# Side-chain edits to a nanobody against a clostridial NYN domain

The target is an NYN domain-containing protein from Clostridia.

Target sequence: MDIDIERQFVKRYIDKDYQERLLYEFGSPKKRVNALSRFSHNAEAILKKSVRKNVLTSPDGFQEKDQTVYIISWGENDGVTMPLSDALRYLDNSYSSVILVGSDFSLVKEEAETGYNKIFYLK

Starting nanobody, numbered sequentially along the chain: QVQLQESGGGLEQPGGSLRLSCATSGVSVSIFIMGWYRQAPGKQRELVATFYNSGTTYYADFVEGRFTISRDNAKNTVYLQMNGLRPEDTAVYYCHARGYDRRLRRSEEYWGQGTQVTVSS

Structure prediction before any mutation:
Amino acid sequence: MDIDIERQFVKRYIDKDYQERLLYEFGSPKKRVNALSRFSHNAEAILKKSVRKNVLTSPDGFQEKDQTVYIISWGENDGVTMPLSDALRYLDNSYSSVILVGSDFSLVKEEAETGYNKIFYLK
Amino acid sequence: QVQLQESGGGLEQPGGSLRLSCATSGVSVSIFIMGWYRQAPGKQRELVATFYNSGTTYYADFVEGRFTISRDNAKNTVYLQMNGLRPEDTAVYYCHARGYDRRLRRSEEYWGQGTQVTVSS
């Protein structure tokens, strides 16, 4: 995991009450899986309200400037960077939570128990 | 087209040293997440070390400060310096790369053929 990118993500988008613990847990290989699971089920409460631009149900029609984004997720793409268009396809097709970290935005896909997924657009 | 070619394995005594090399073509070691894995007979393949494209490194607990992963971007090569070798380090060591493959427009992972490291007393 790229600690500099993840630290910037946490400081920018995570409520101050959760920042220190989340960054510590994300940086610990043994704790990361459980931390991602807790985050994915509680994202709305943990994310700063002031940076929440929109809530989406799919990435269809989503627009940002062409750029590469960093991925935080459970599985093979964790810590990978790729073009936004390909990252959106991965996010759309994933059953589990996916975080995309762009230069000045983030998308956070929350895992919903009823099959309804929220995607928080943070800017 | 992607090739990861390990070298530098061999037979060593306990406390000895080896330097493994992974010459890489078809992907950039500066863009891909590079790693070393090992597999001893009858055991599952396990992570030894990771070199993230940012320069951040990670080591498995059993390394205990004895191994160092490094990267030479100009030579497109990743290394594993292994010091303080023990008999339990005996395994086939594999170079691993994962990341976004621009040609395929998806994440891929690639493996080398492996290099044998044997530590005897």

Every structure and effect on binding described here comes from computation, not experiment.

## Round 1: position 100

Per the model, histidine in place of the binder's Tyr100 probably impairs recognition of the target severely. In the baseline, initially the starting design, this CDR3 tyrosine lies against the target's Met82, Pro83 and Asp86 and hydrogen-bonds to Asp86. The variant cannot be placed reliably. Histidine, being shorter and more polar, may be unable to cover the nonpolar patch and still reach the carboxylate.

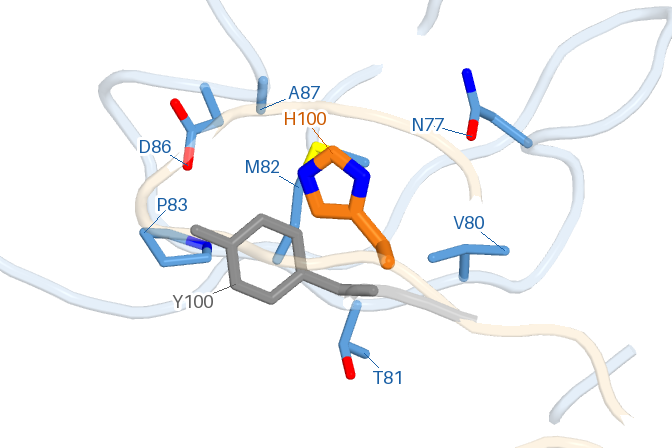
Histidine (orange) in place of Tyr100 (gray), overlaid on the baseline pose, with target residues including Met82, Pro83 and Asp86 in blue. These views use one predicted model apiece and draw its polar contacts as dashes; the text goes by what most predictions agree on, which may be fewer bonds.

## Round 2: positions 52 and 56

The thing to know about leucine in place of Tyr52 with valine in place of Thr56 is that the pair greatly weakens the predicted interaction. In CDR2, Tyr52 rests on the target's Met1 and hydrogen-bonds to its backbone, while Thr56 only grazes the target's Ile3. No dependable binding geometry emerges for the variant. Leucine's side chain cannot form that hydrogen bond, which makes it the likelier cause, though neither edit is tested alone.

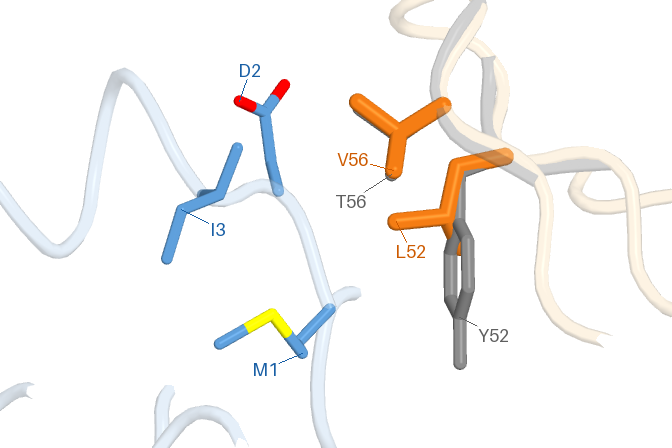
Leucine in place of Tyr52 and valine in place of Thr56, overlaid on the baseline pose near target Met1, Asp2 and Ile3.

## Round 3: position 98

If the binder receives tryptophan in place of Arg98, its complex is expected to form far less readily. This CDR3 arginine hydrogen-bonds to the backbone of Glu76 and Asp78 in an acidic target loop. With tryptophan, the binder's placement becomes uncertain. A rigid, neutral indole presumably cannot reproduce the reach, charge and spread of hydrogen-bond donors that arginine offers.

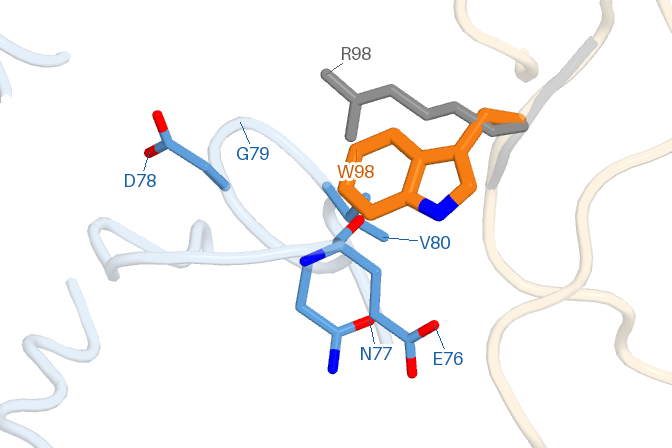
Tryptophan in place of Arg98, overlaid on the baseline pose beside target Glu76 to Val80.

## Round 4: positions 33 and 98

The predicted effect of aspartate in place of Ile33, together with lysine in place of Arg98, is strongly detrimental. The CDR1 isoleucine sits against the target's Gly79, next to the loop that Arg98 holds, and the variant finds no convincing fit. Aspartate brings negative charge toward an acidic surface, while lysine keeps arginine's charge but lacks its broad guanidinium group. Either could be responsible.

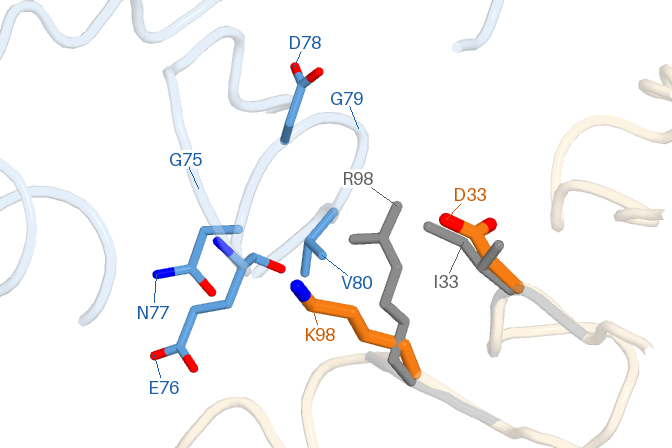
Aspartate in place of Ile33 and lysine in place of Arg98, overlaid on the baseline pose near target Glu76, Asp78 and Gly79.

## Round 5: positions 32 and 54

For the binder carrying tyrosine in place of Phe32 and glycine in place of Ser54, computed association is favored over the baseline. Neither ring at CDR1 position 32 makes lasting contact with the target. In CDR2, the serine's hydrogen bond to the target's Asp2 gives way to a faint touch from glycine. Meanwhile the binder's Arg105, already salt-bridged to the target's Asp86, now also nestles against it.

The bond to Asp2 thus appears dispensable. Glycine may let the loop settle more comfortably, but the gain cannot be assigned to either edit. Both enter the baseline.

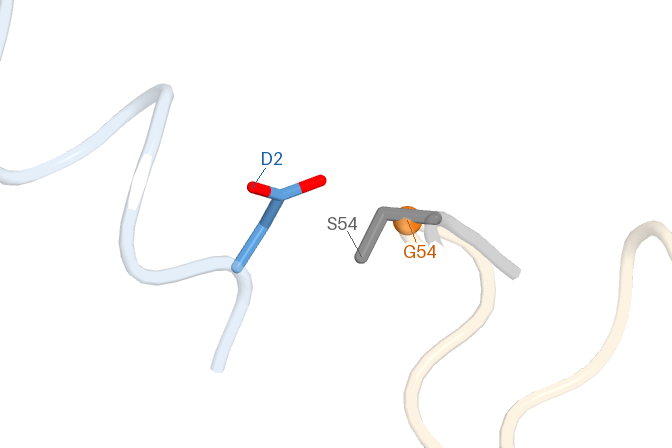
Glycine in place of Ser54, beside target Asp2.

## Round 6: position 107

Predicted binding, given threonine in place of Ser107, rises. The CDR3 serine hydrogen-bonds to the target's Asn77; threonine preserves that bond and adds contact with the target's Glu76. Its extra methyl group plausibly fills a little space without displacing the hydroxyl. Thr107 is carried forward.

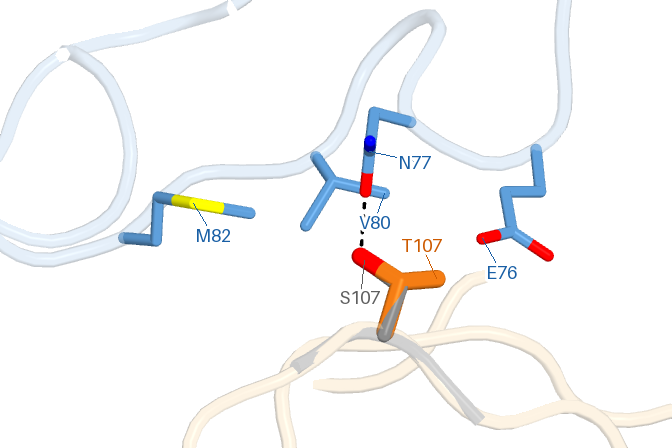
Threonine in place of Ser107, near target Glu76, Asn77, Val80 and Met82.

## Round 7: position 104

Per the model, serine in place of Leu104 probably leaves recognition about as it is. Neither residue engages the target persistently, which may be why this CDR3 position tolerates a small polar side chain as well as a hydrophobic one. The baseline keeps leucine.

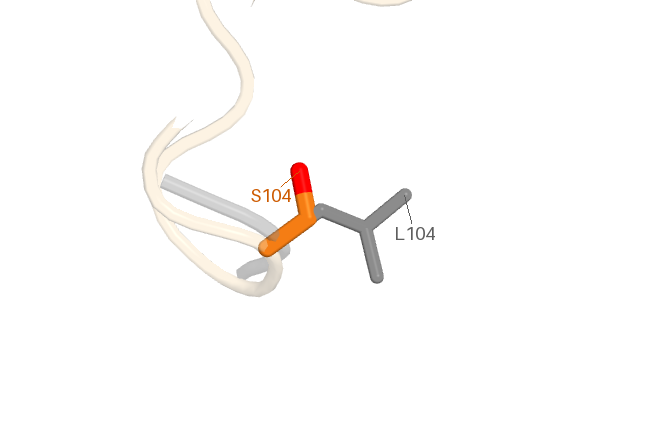
Serine in place of Leu104, with no target residue near enough to be drawn.

## Round 8: position 107

The thing to know about tyrosine in place of Thr107 is that it sharply weakens the modelled interaction. Threonine fits against the target's Glu76 and bonds to Asn77, whereas the variant has no trustworthy placement. Tyrosine also carries a hydroxyl, but at the far end of a ring, so it probably overshoots Asn77 and crowds the loop.

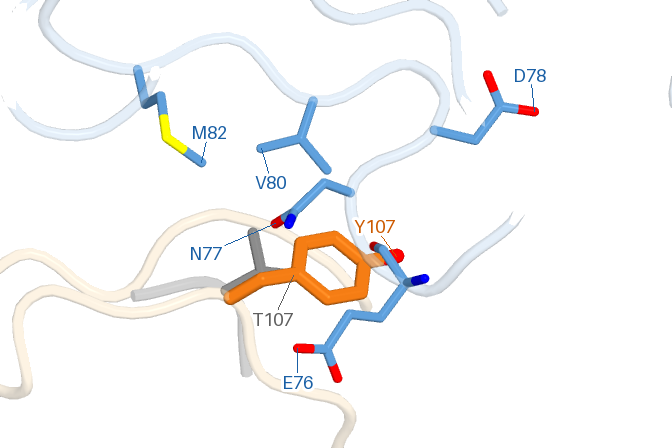
Tyrosine in place of Thr107, overlaid on the baseline pose near target Glu76, Asn77 and Met82.

## Round 9: position 107

If the binder takes glutamine in place of Thr107, the complex is predicted to form much less readily. Threonine's contacts with the target's Glu76 and Asn77 give way to an unresolved binding mode. Glutamine can hydrogen-bond, so polarity alone seems insufficient. Across serine, threonine, tyrosine and glutamine, the pattern suggests a need for a hydroxyl close to the backbone.

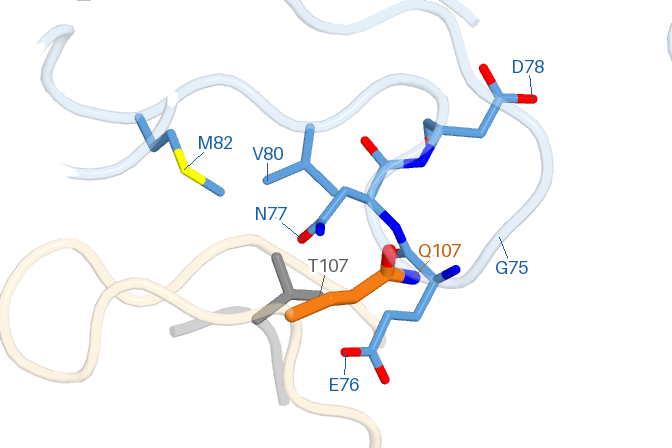
Glutamine in place of Thr107, overlaid on the baseline pose beside target Gly75 to Asp78.

## Round 10: positions 33 and 58

The computed effect of valine in place of both Ile33 and Tyr58 is detrimental. Val33 only brushes the target's Gly79, which isoleucine meets firmly, while Val58 in CDR2 retains tyrosine's contact with the target's Pro29. Elsewhere, the binder's Thr56 gains contact with the target's Met1, and Arg105 gains a backbone hydrogen bond with the target's Arg89. These additions apparently fail to offset the smaller side chains, whose separate costs are unknown. The baseline stands.

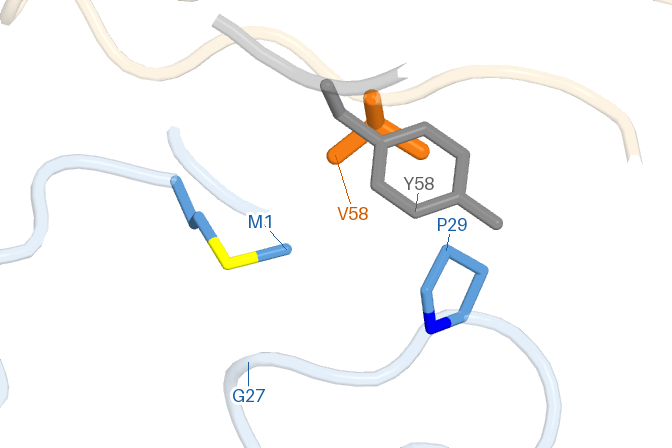
Valine in place of Tyr58, near target Met1, Gly27 and Pro29.

## Round 11: positions 102 and 109

For the binder carrying proline in place of Arg102 and serine in place of Glu109, association is predicted to be favored over the baseline. Neither CDR3 position holds a stable contact with the target before or after, so contacts do not explain the gain. Proline might stiffen the loop, and losing glutamate might ease repulsion from the acidic target surface, but neither idea is tested separately. Both edits are retained.

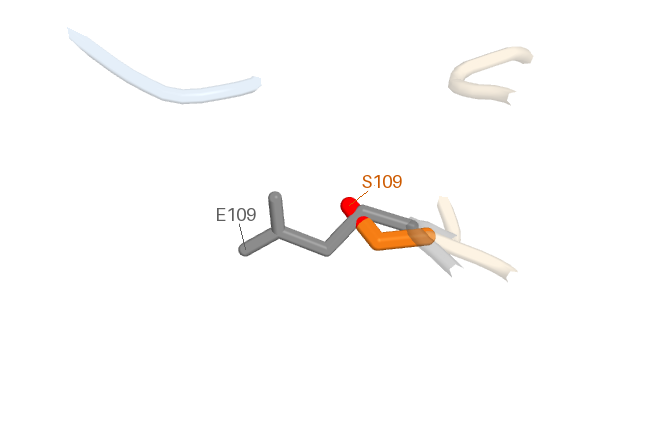
Serine in place of Glu109, with no target residue within drawing distance.

## Round 12: position 99

Modelled binding, given lysine in place of Gly99, drops steeply. This CDR3 glycine lightly touches the target's Val80, while lysine finds no lasting partner. The binder's Ile33 and Tyr58 pick up contacts with the target's Val80 and Gly27, respectively, but its Asn53 loses a hydrogen bond to the backbone of the target's Gly79. A long side chain between Arg98 and Tyr100 may shift the binder out of its preferred seating.

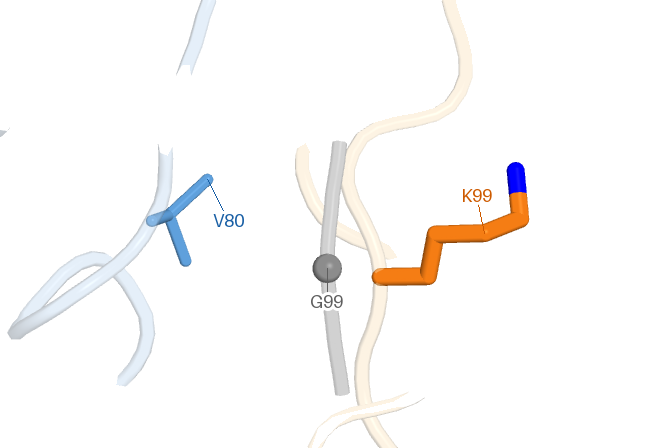
Lysine in place of Gly99, near target Val80.

## Round 13: positions 58 and 107

Per the model, arginine in place of Tyr58 with methionine in place of Thr107 probably impairs recognition heavily. The variant's orientation is left in doubt. Arginine replaces the ring lying against the target's Pro29 with a charged chain, and methionine lacks a hydroxyl for the target's Asn77. Methionine's length fits the earlier losses at position 107, although the arginine may also contribute.

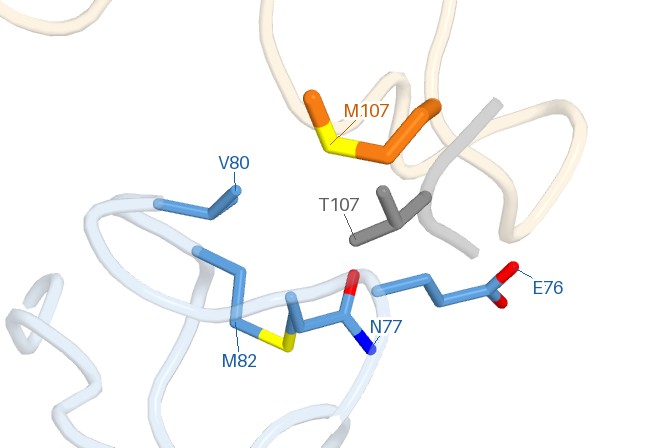
Methionine in place of Thr107, near target Glu76, Asn77, Val80 and Met82.

## Round 14: positions 98 and 105

The thing to know about tyrosine in place of Arg98 with phenylalanine in place of Arg105 is that they markedly weaken the predicted interaction. In the baseline, Arg98 leans on the target's Glu76 besides bonding to the loop backbone, and Arg105 pairs with the target's Asp86. No credible arrangement is found for the variant. Removing both positive charges from an acidic site probably outweighs any relief of repulsion between Arg105 and the target's nearby Arg89, though the edits cannot be weighed individually.

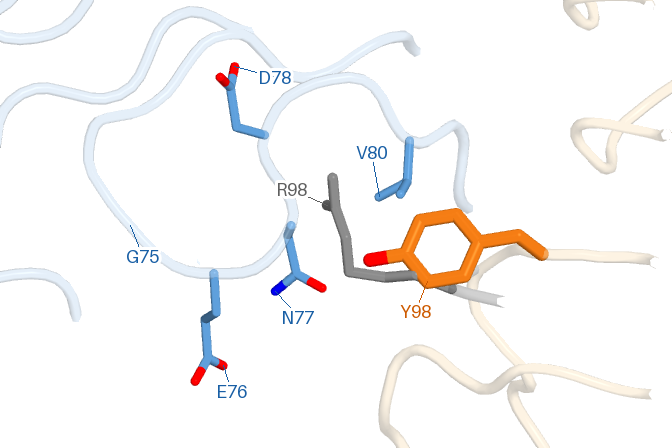
Tyrosine in place of Arg98, near target Glu76, Asn77 and Asp78.

## Round 15: positions 99 and 107

If the binder has serine in place of Gly99 and glutamine in place of Thr107, its complex is expected to form far less readily. The baseline's contacts at these positions, with the target's Val80, Glu76 and Asn77, have no reliable counterpart in the variant. Glutamine alone causes a comparable loss in round 9, so serine evidently fails to rescue it, and its own effect remains unknown.

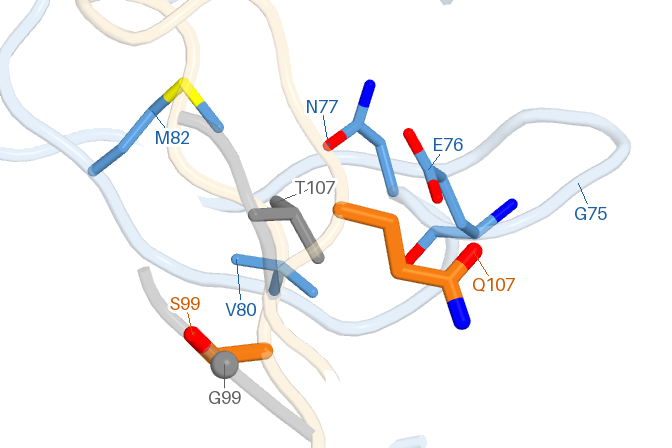
Serine in place of Gly99 and glutamine in place of Thr107, overlaid on the baseline pose near target Glu76, Asn77 and Val80.

## What the predictions favor

The best design comes from round 11 and carries Tyr32, Gly54, Pro102, Thr107 and Ser109. It is predicted to bind far better than the starting nanobody, through a confidently modelled interface.

Final sequence: QVQLQESGGGLEQPGGSLRLSCATSGVSVSIYIMGWYRQAPGKQRELVATFYNGGTTYYADFVEGRFTISRDNAKNTVYLQMNGLRPEDTAVYYCHARGYDPRLRRTESYWGQGTQVTVSS

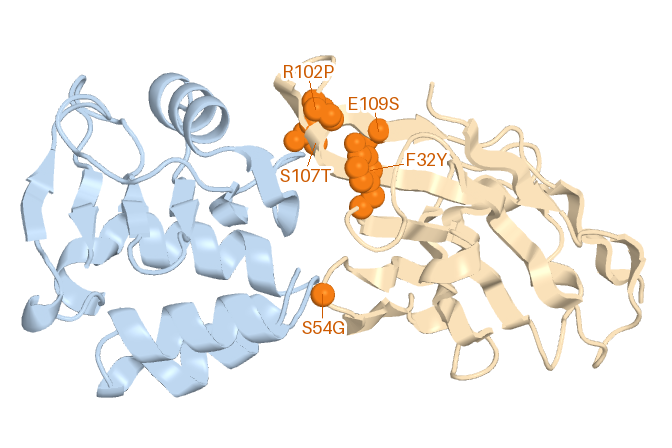
The final complex, with the target pale blue, the binder pale orange and side chains that differ from the start as orange spheres.

The predictions favor an interface anchored by CDR3: arginine at 98 for the backbone of the target's Glu76 and Asp78, tyrosine at 100 for its Met82, Pro83 and Asp86, and a short hydroxyl side chain at 107, preferably threonine, for its Glu76 and Asn77. Arg105 adds a salt bridge to the target's Asp86, though it is never edited alone.

Around this core, the binder's Ile33, Tyr52 and Tyr58 cover the target's Gly79, Met1 and Pro29, respectively, and edits to them, all made in pairs, favor keeping these bulky, uncharged residues. The binder's Asn53 bonds to the Gly79 backbone, and its framework Asp61 pairs with the target's Lys30; neither is varied.

The predictions argue against long or bulky residues at 107, lysine at 99, and replacing Arg98 or Tyr100. They leave more freedom at binder positions 32, 54, 102, 104 and 109, which make little or no contact with the target in the final design.